Interviewer: How can an antibody grip a site where greasy strand surfaces lie among charged side chains and a proline-bearing loop?

Designer: It has to cover the nonpolar patches without stranding charges or backbone groups away from water. That is the problem posed by this target, a TonB C-terminal domain-containing protein from Solidesulfovibrio. All the structures and outcomes here are computed, and no experiment backs them.

Interviewer: The target sequence is: MGVYDAEVVDIPPKIVSRELPQYPPNARRLHLEGTVLVSMVIDIQGKPRHCTIRKAVPEGVFEESALAAANSYRFVPGKVGGQDVATLVVVPFHFTMTN

The starting antibody Fv, numbered sequentially along each chain, is: VH: QVQLQESGPGLVKPSETLSLTCTVSGYSISDGSYWNWIRQPFGKGLEWMGYIDEDGKISFNPSLKNRVTISRDTSKNQFSLKLSSVTAADTAVYYCARSTDLFPSAYWGQGTTVTVSS VL: DIQMTQSPSSLSASVGDRVTITCRASQDALLNENWYQQKPGKAPKLLIYYPALPYSGVPSRFSGSGSGTDYTFTISSLQPEDIATYFCQQERNGQVTFGGGTKLEIK

Backbone model:
Amino acid sequence: MGVYDAEVVDIPPKIVSRELPQYPPNARRLHLEGTVLVSMVIDIQGKPRHCTIRKAVPEGVFEESALAAANSYRFVPGKVGGQDVATLVVVPFHFTMTN
Amino acid sequence: QVQLQESGPGLVKPSETLSLTCTVSGYSISDGSYWNWIRQPFGKGLEWMGYIDEDGKISFNPSLKNRVTISRDTSKNQFSLKLSSVTAADTAVYYCARSTDLFPSAYWGQGTTVTVSS
Amino acid sequence: DIQMTQSPSSLSASVGDRVTITCRASQDALLNENWYQQKPGKAPKLLIYYPALPYSGVPSRFSGSGSGTDYTFTISSLQPEDIATYFCQQERNGQVTFGGGTKLEIK
């Protein structure tokens, strides 16, 4: 049973629940903002597996928080031909100061 | 497959309100997406106007001076744009587009031309 | 708010040439930077997102890179069908901004 790229499935996975990443306290105090791109496989039960860092800016600040949040995500699985399939996705985690 | 189709009057008089609707098929507008309006004056670049998300929250381009209203009708699977107090500068091709937390706007309507003229 | 300065505004190149288009954001785009191709009379098409991920079906000659405020889009070997206008785009804090566009022609 293969893993499909999200771009080629008929219906890509959809996020149905998540816990937002905790803003690291030192980063908040220093007003640092960033993005972490996390690669993961969404299995046919909608659970993320094999969460790994694809890219982080800045490096060394937000990765732990992003991985913890990534593991909390739940999805409707991707579909090919009406069947649930395992799907590789890259999920961005944005750390921004909105106020 | 997800498809988006813009509709509305192609001619609007100055000072009136431009009103467009995007009809979405193959996907529910209540499911995990950002529903965008983008315009392009003839021969010019793209200008993002705003979006409404799956929860009904709106973000809009402040350069449009709060002339933009975006709404949705989930029973018809449509979302709409109103642009008030139009002038000739608002003549453009108007696009609706779908983006998600995984992808920027990858699904676009074909665009509809709106001319502002007396 | 955030502005995207795209250069050049127009470019003429020969088939087989390497083409480079740049965008500079007025603030750090935090990797949420994307590239679109638009042919006359058509809606834009997404080519590259998060600045280096190719969208489905995009030929391998197209690539993107960058971080911070500086982003680059490259066509490694220009083909006749690549005649189009190219736009960069970014999103930050719920605001979306496009670059001014680069009209690419074959000479």

Could light L31I + light N32F give it a tighter predicted hold?

Designer: No, a far looser one, with no reliable pose. In the starting design, light Leu31 rests on target Leu37, Lys55 and Val57, and light Asn32 meets target His94. Branching nearer the backbone or adding a bulky ring could upset that fit, but the pair doesn't separate the two.

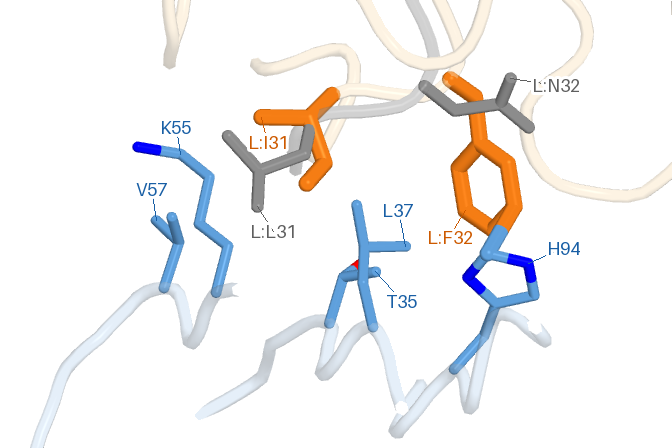
Light L31I + light N32F near target Leu37, Lys55, Val57 and His94, with old side chains gray, new ones orange and target residues blue. The close-ups each come from a single predicted structure, whose polar contacts are dashed; the description keeps to bonds found in a majority of the models.

Interviewer: Is light L53H predicted to improve binding, or is it a liability?

Designer: It's a severe liability. Light Leu53, in CDR-L2, lies against target Val90, and with histidine the complex has no dependable pose. A flat, polar ring is probably a poor partner for that valine.

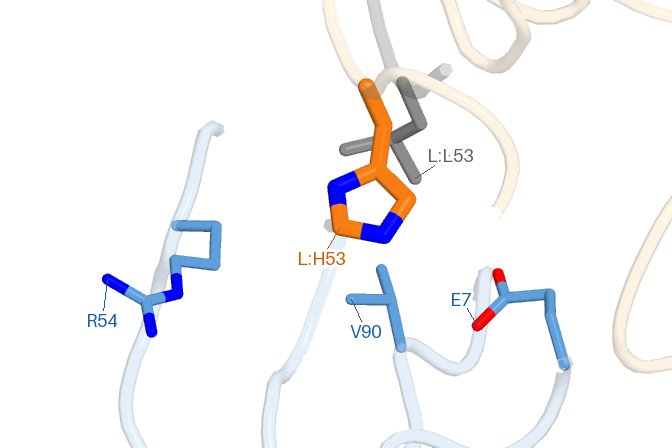
Light L53H with target Glu7, Arg54 and Val90.

Interviewer: How should heavy Y27R rank against the current lead in predicted binding?

Designer: Below it. Heavy Tyr27, in CDR-H1, has no stable contact with the target, yet arginine leaves the pose uncertain. The contacts don't explain this, though the ring may support its own loop.

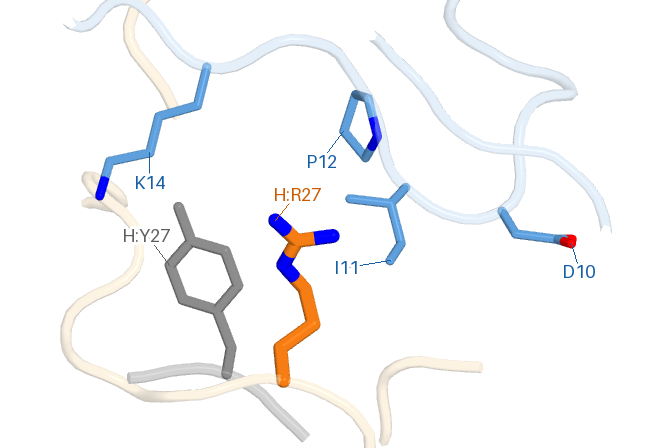
Heavy Y27R with target Asp10, Ile11, Pro12 and Lys14.

Interviewer: Could heavy D31K tighten the modelled grip?

Designer: No, it loosens it. Heavy Asp31 lies against target Lys14 and forms a salt bridge with it, while lysine keeps only a backbone hydrogen bond. Replacing an attractive pair with like charges is the likely cost.

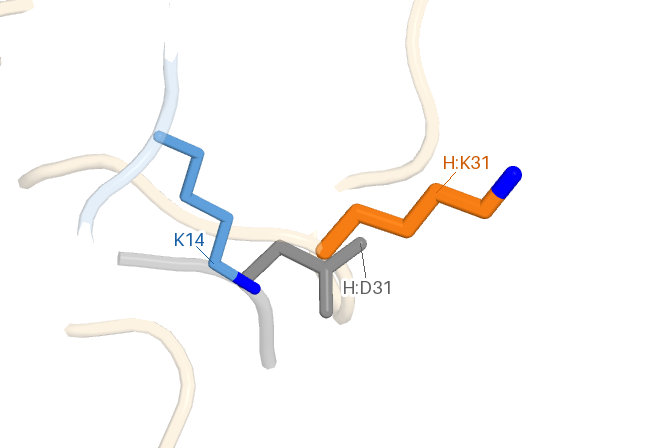
Heavy D31K with target Lys14.

Interviewer: Is heavy D101G + light N32D expected to help or harm binding?

Designer: To harm it badly, leaving no trustworthy pose. Heavy Asp101 only grazes target Ile15, Arg18 and Pro92, and light Asn32 sits on target His94. Glycine may slacken CDR-H3, or the new aspartate may be hard to bury. The starting design remains the current lead.

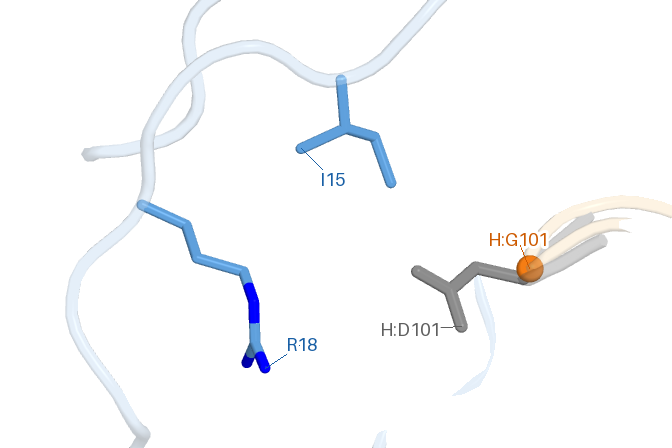
Heavy D101G with target Ile15 and Arg18.

Interviewer: Where does heavy L102Y rank in the predictions?

Designer: Above the current lead, which it replaces. In CDR-H3, heavy Leu102 touches just target Val91. Tyrosine spreads across target Ala6, Pro12, Pro13 and Val89 and hydrogen-bonds to the Pro13 backbone. Aromatic rings pair well with prolines, which plausibly explains the gain. The pose shifts too: heavy Tyr27 reaches target Asp10 and Ile11, and heavy Tyr107 bonds to the target Glu7 backbone, while heavy Asp31 gives up its salt bridge.

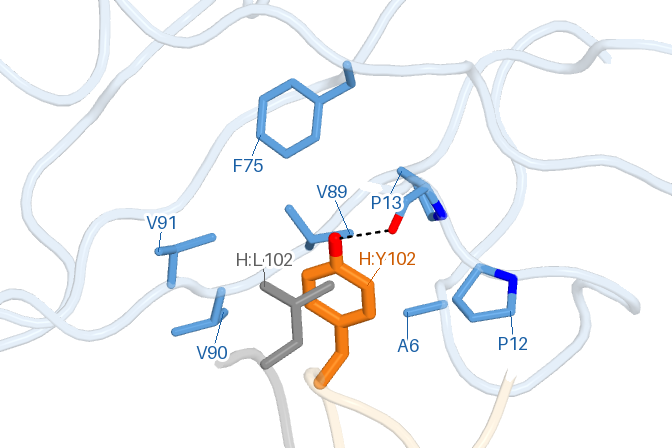
Heavy L102Y with target Ala6, Pro12, Pro13, Val89 and Val91.

Interviewer: Could heavy F103I + light R92Y strengthen the predicted hold?

Designer: Yes, and both substitutions carry forward. Heavy Phe103 now contacts only target Glu7, whereas isoleucine covers Ala6 as well. Light Arg92 has no steady partner in this pose, and tyrosine merely brushes target His94. Heavy Tyr27 gains a hydrogen bond to the target Asp10 backbone, and light Tyr49 loses one to target Glu7. Better packing or shedding an unused charge could each contribute.

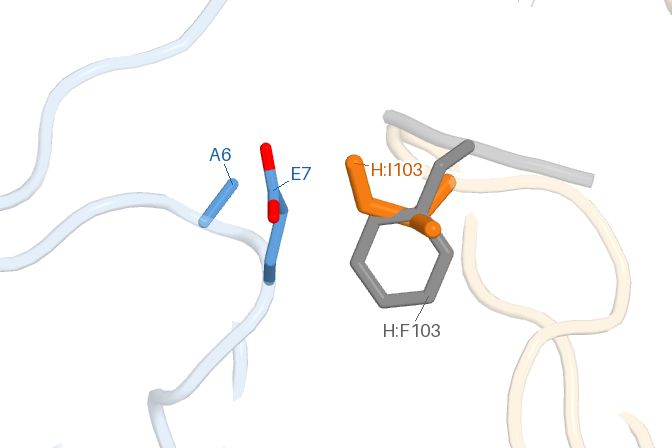
Heavy F103I with target Ala6 and Glu7.

Interviewer: Is heavy Y102F + light L53I a predicted improvement or a liability?

Designer: Neither; it's neutral, so the current lead stays. Heavy Phe102 keeps target Pro12, Pro13 and Val89, but loses Ala6 and the backbone hydrogen bond. Light Ile53 meets target Arg54 and Val90 just as leucine does. The ring may matter more than the hydroxyl, although one substitution could be offsetting the other.

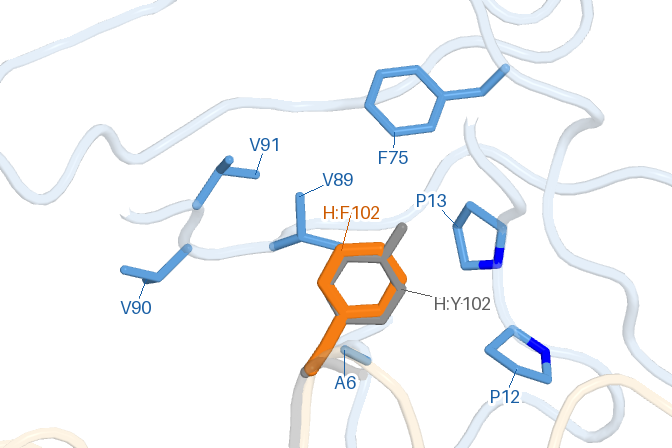
Heavy Y102F with target Ala6, Pro12, Pro13 and Val89.

Interviewer: How does light N32F alone compare with the current lead?

Designer: Far below it in predicted binding. Light Asn32 hardly reaches target His94, yet phenylalanine leaves no credible pose. This substitution is damaging by itself, perhaps because the ring has too little room. A faint contact need not mean a free position.

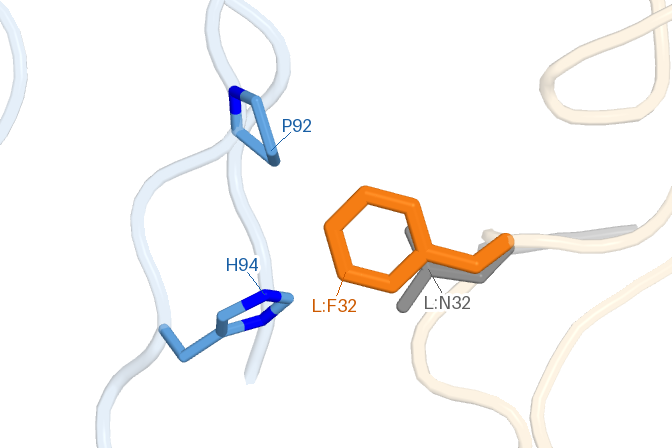
Light N32F with target Pro92 and His94.

Interviewer: Could light L30F + light P54W make the computed hold tighter?

Designer: No, it's looser. Light Leu30 rests on target His94, and phenylalanine adds Thr96. Light position 54 stays clear of the target as either proline or tryptophan. The contacts don't account for the decline, but losing proline might unsettle CDR-L2.

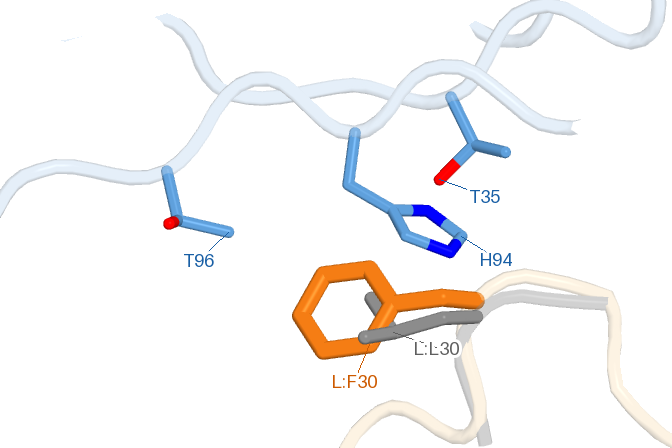
Light L30F with target Thr35, His94 and Thr96.

Interviewer: Does heavy G32S + light L31F help or hurt in the model?

Designer: It hurts greatly. Heavy Gly32 skims target Pro12, whereas serine meets Lys14. Light Phe31 retains leucine's partners, target Thr35, Leu37, Lys55 and Val57, but light Tyr50 loses Leu37. A new salt bridge from heavy Asp55 to target Lys14 doesn't rescue the variant. The ring may crowd its patch, or the heavy loop may need glycine's flexibility.

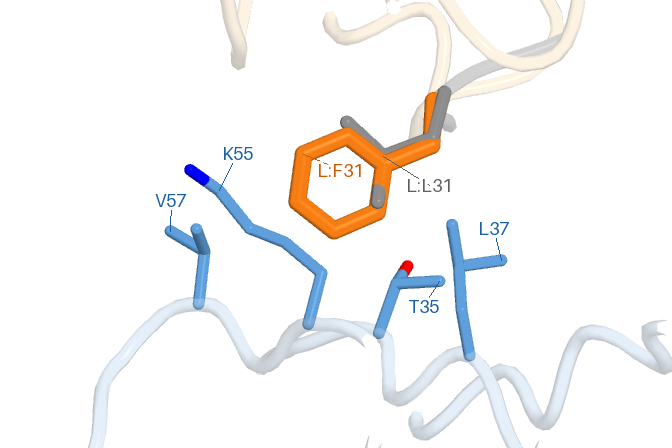
Light L31F with target Thr35, Leu37, Lys55 and Val57.

Interviewer: Where do the predictions place heavy I103L + light S56F?

Designer: Below the current lead. Heavy Leu103 keeps target Glu7 but loses isoleucine's contact with Ala6. Light Ser56 touches Glu7 and makes a backbone hydrogen bond there, while phenylalanine meets target Val8 instead. Heavy Tyr27 also loses its bond to target Asp10, and heavy Tyr102 slips off target Pro12. Despite new hydrogen bonds elsewhere, the fit along this target loop seems to suffer.

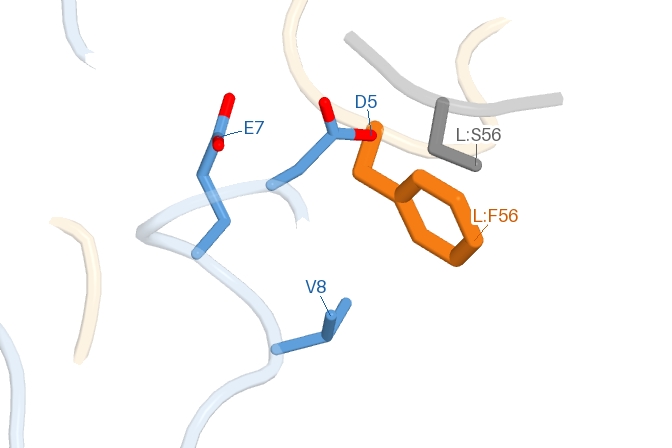
Light S56F with target Asp5, Glu7 and Val8.

Interviewer: Could heavy R98M + heavy Y107D give a firmer predicted grip?

Designer: No, the grip stays similar, and neither is kept. Heavy Arg98 and Tyr107 hydrogen-bond to the backbone of target Asp10 and Glu7, respectively, and their replacements make no lasting contact. Heavy Tyr27 moves from target Asp10 to Pro12, heavy Asp101 settles on target Ile15, and light Leu30 gains a backbone bond with target Thr35. Those adjustments may compensate.

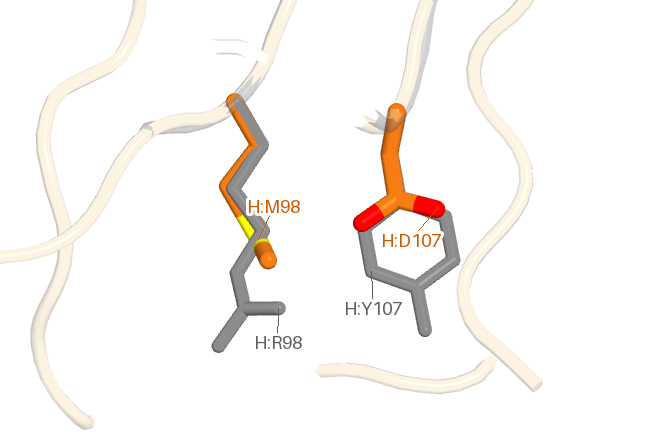
Heavy R98M + heavy Y107D, with the old binder laid onto the new pose and no target residue near enough to draw.

Interviewer: Is heavy Y102R + light P54L an expected asset or a liability?

Designer: A major liability, with no convincing pose. Light Pro54 has no steady target contact, but heavy Tyr102 covers target Ala6, Pro12, Pro13 and Val89. Putting a charge on that nonpolar surface is the likelier problem, though the proline substitution may share the blame.

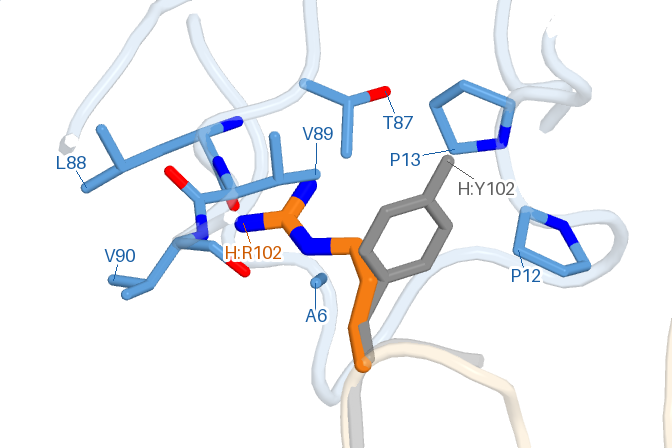
Heavy Y102R laid onto the earlier design's pose, with target Ala6, Pro12, Pro13 and Val89.

Interviewer: How does heavy Y27W + heavy Y102G rank for modelled binding?

Designer: Far below the current lead. Heavy Trp27 lands on target Pro12, abandoning tyrosine's contacts with Asp10 and Ile11. Heavy Gly102 loses everything the ring holds and just grazes target Pro92. The pose shifts, and heavy Asp31 replaces heavy Glu54 in the salt bridge to target Lys14. New polar contacts apparently cannot make up for losing both tyrosines.

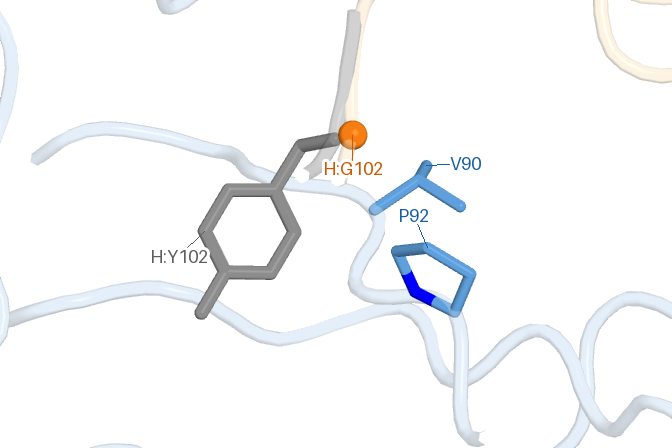
Heavy Y102G with target Val90 and Pro92, the old binder laid onto the new pose.

Interviewer: Could light A52D tighten the predicted hold?

Designer: No, it stays about the same, so alanine remains. Light Ala52 has no regular partner, while aspartate forms salt bridges with target Arg54 and Lys55. However, light Tyr50 loses target Pro92, and light Leu53 loses target Val90. Salt bridges often gain little because both charges must shed water, and here lost packing may cancel the rest.

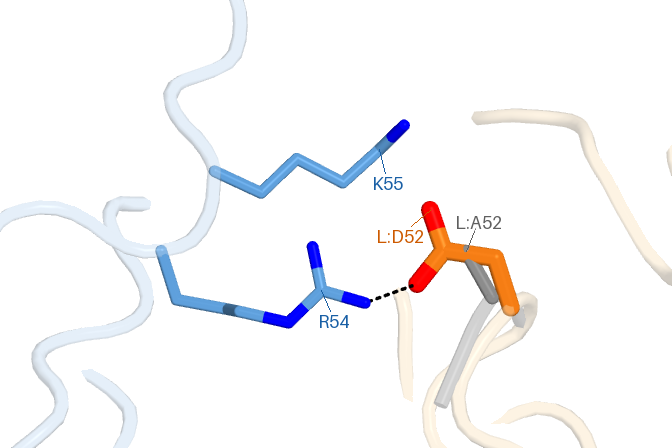
Light A52D with target Arg54 and Lys55.

Interviewer: Does light L30R + light L53I improve predicted binding or set it back?

Designer: It improves it, and becomes the current lead. Light Arg30 rests on target His94 as leucine does, and light Ile53 keeps target Arg54 and Val90. With the partners unchanged, the contacts offer no explanation. Neither substitution appears alone, so the credit belongs to the pair.

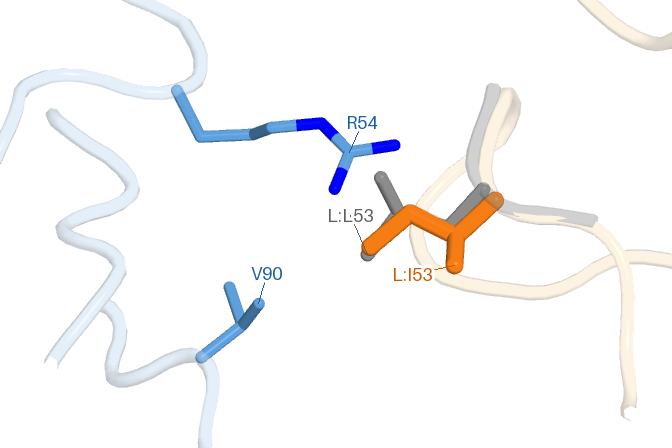
Light L53I with target Arg54 and Val90.

Interviewer: How should heavy I103T + light I53D rank against that lead?

Designer: Far below it in the predictions. Heavy Thr103 hardly touches target Ala6 and Glu7, which isoleucine covers. Light Asp53 forms a salt bridge with target Arg54 but gives up packing against it and Val90. Both substitutions trade hydrocarbon for polar groups, and the lost packing probably outweighs the new charge pairing.

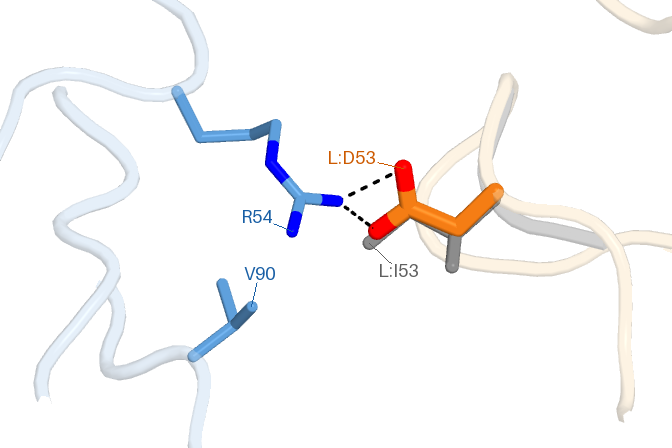
Light I53D with target Arg54 and Val90.

Interviewer: Which design comes out best overall?

Designer: The one carrying heavy L102Y + heavy F103I + light L30R + light L53I + light R92Y. Its predicted binding is far better than the starting design's, and its interface is modelled with confidence.

Its sequence is: VH: QVQLQESGPGLVKPSETLSLTCTVSGYSISDGSYWNWIRQPFGKGLEWMGYIDEDGKISFNPSLKNRVTISRDTSKNQFSLKLSSVTAADTAVYYCARSTDYIPSAYWGQGTTVTVSS VL: DIQMTQSPSSLSASVGDRVTITCRASQDARLNENWYQQKPGKAPKLLIYYPAIPYSGVPSRFSGSGSGTDYTFTISSLQPEDIATYFCQQEYNGQVTFGGGTKLEIK

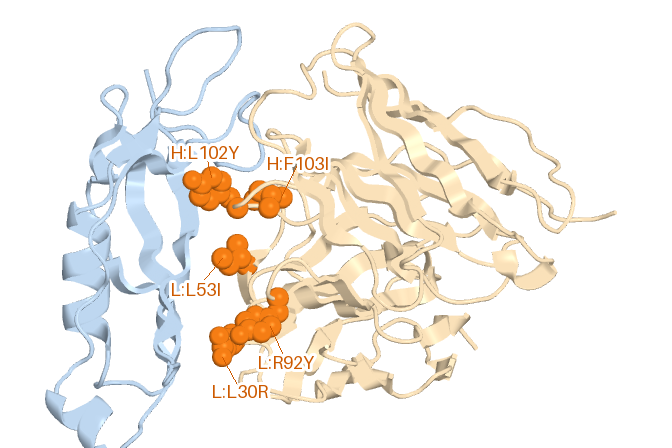
The whole final complex, with the target pale blue, the binder pale orange and side chains that differ from the start as orange spheres.

Interviewer: What does this target want from a binder?

Designer: The predictions favor an aromatic ring at heavy 102, over target Pro12, Pro13 and Val89, with isoleucine at heavy 103 against target Ala6 and Glu7. On the strands, they favor leucine at light 31 over target Leu37 and Val57, and isoleucine or leucine at light 53 against target Val90. Light Tyr50 spans target Leu37, Val90 and Pro92, and light Arg30 suits target His94, at least alongside light Ile53.

Around that packing, the favored design has heavy Tyr27 and light Ser56 making backbone hydrogen bonds with target Asp10 and Glu7, and an acidic residue, heavy Glu54, facing target Lys14. The predictions argue against phenylalanine at light 32, arginine at heavy 27 and lysine at heavy 31. They also disfavor polar replacements at light 53, and variants that strip the ring from heavy 102. An extra salt bridge brings no predicted gain when it costs nonpolar packing.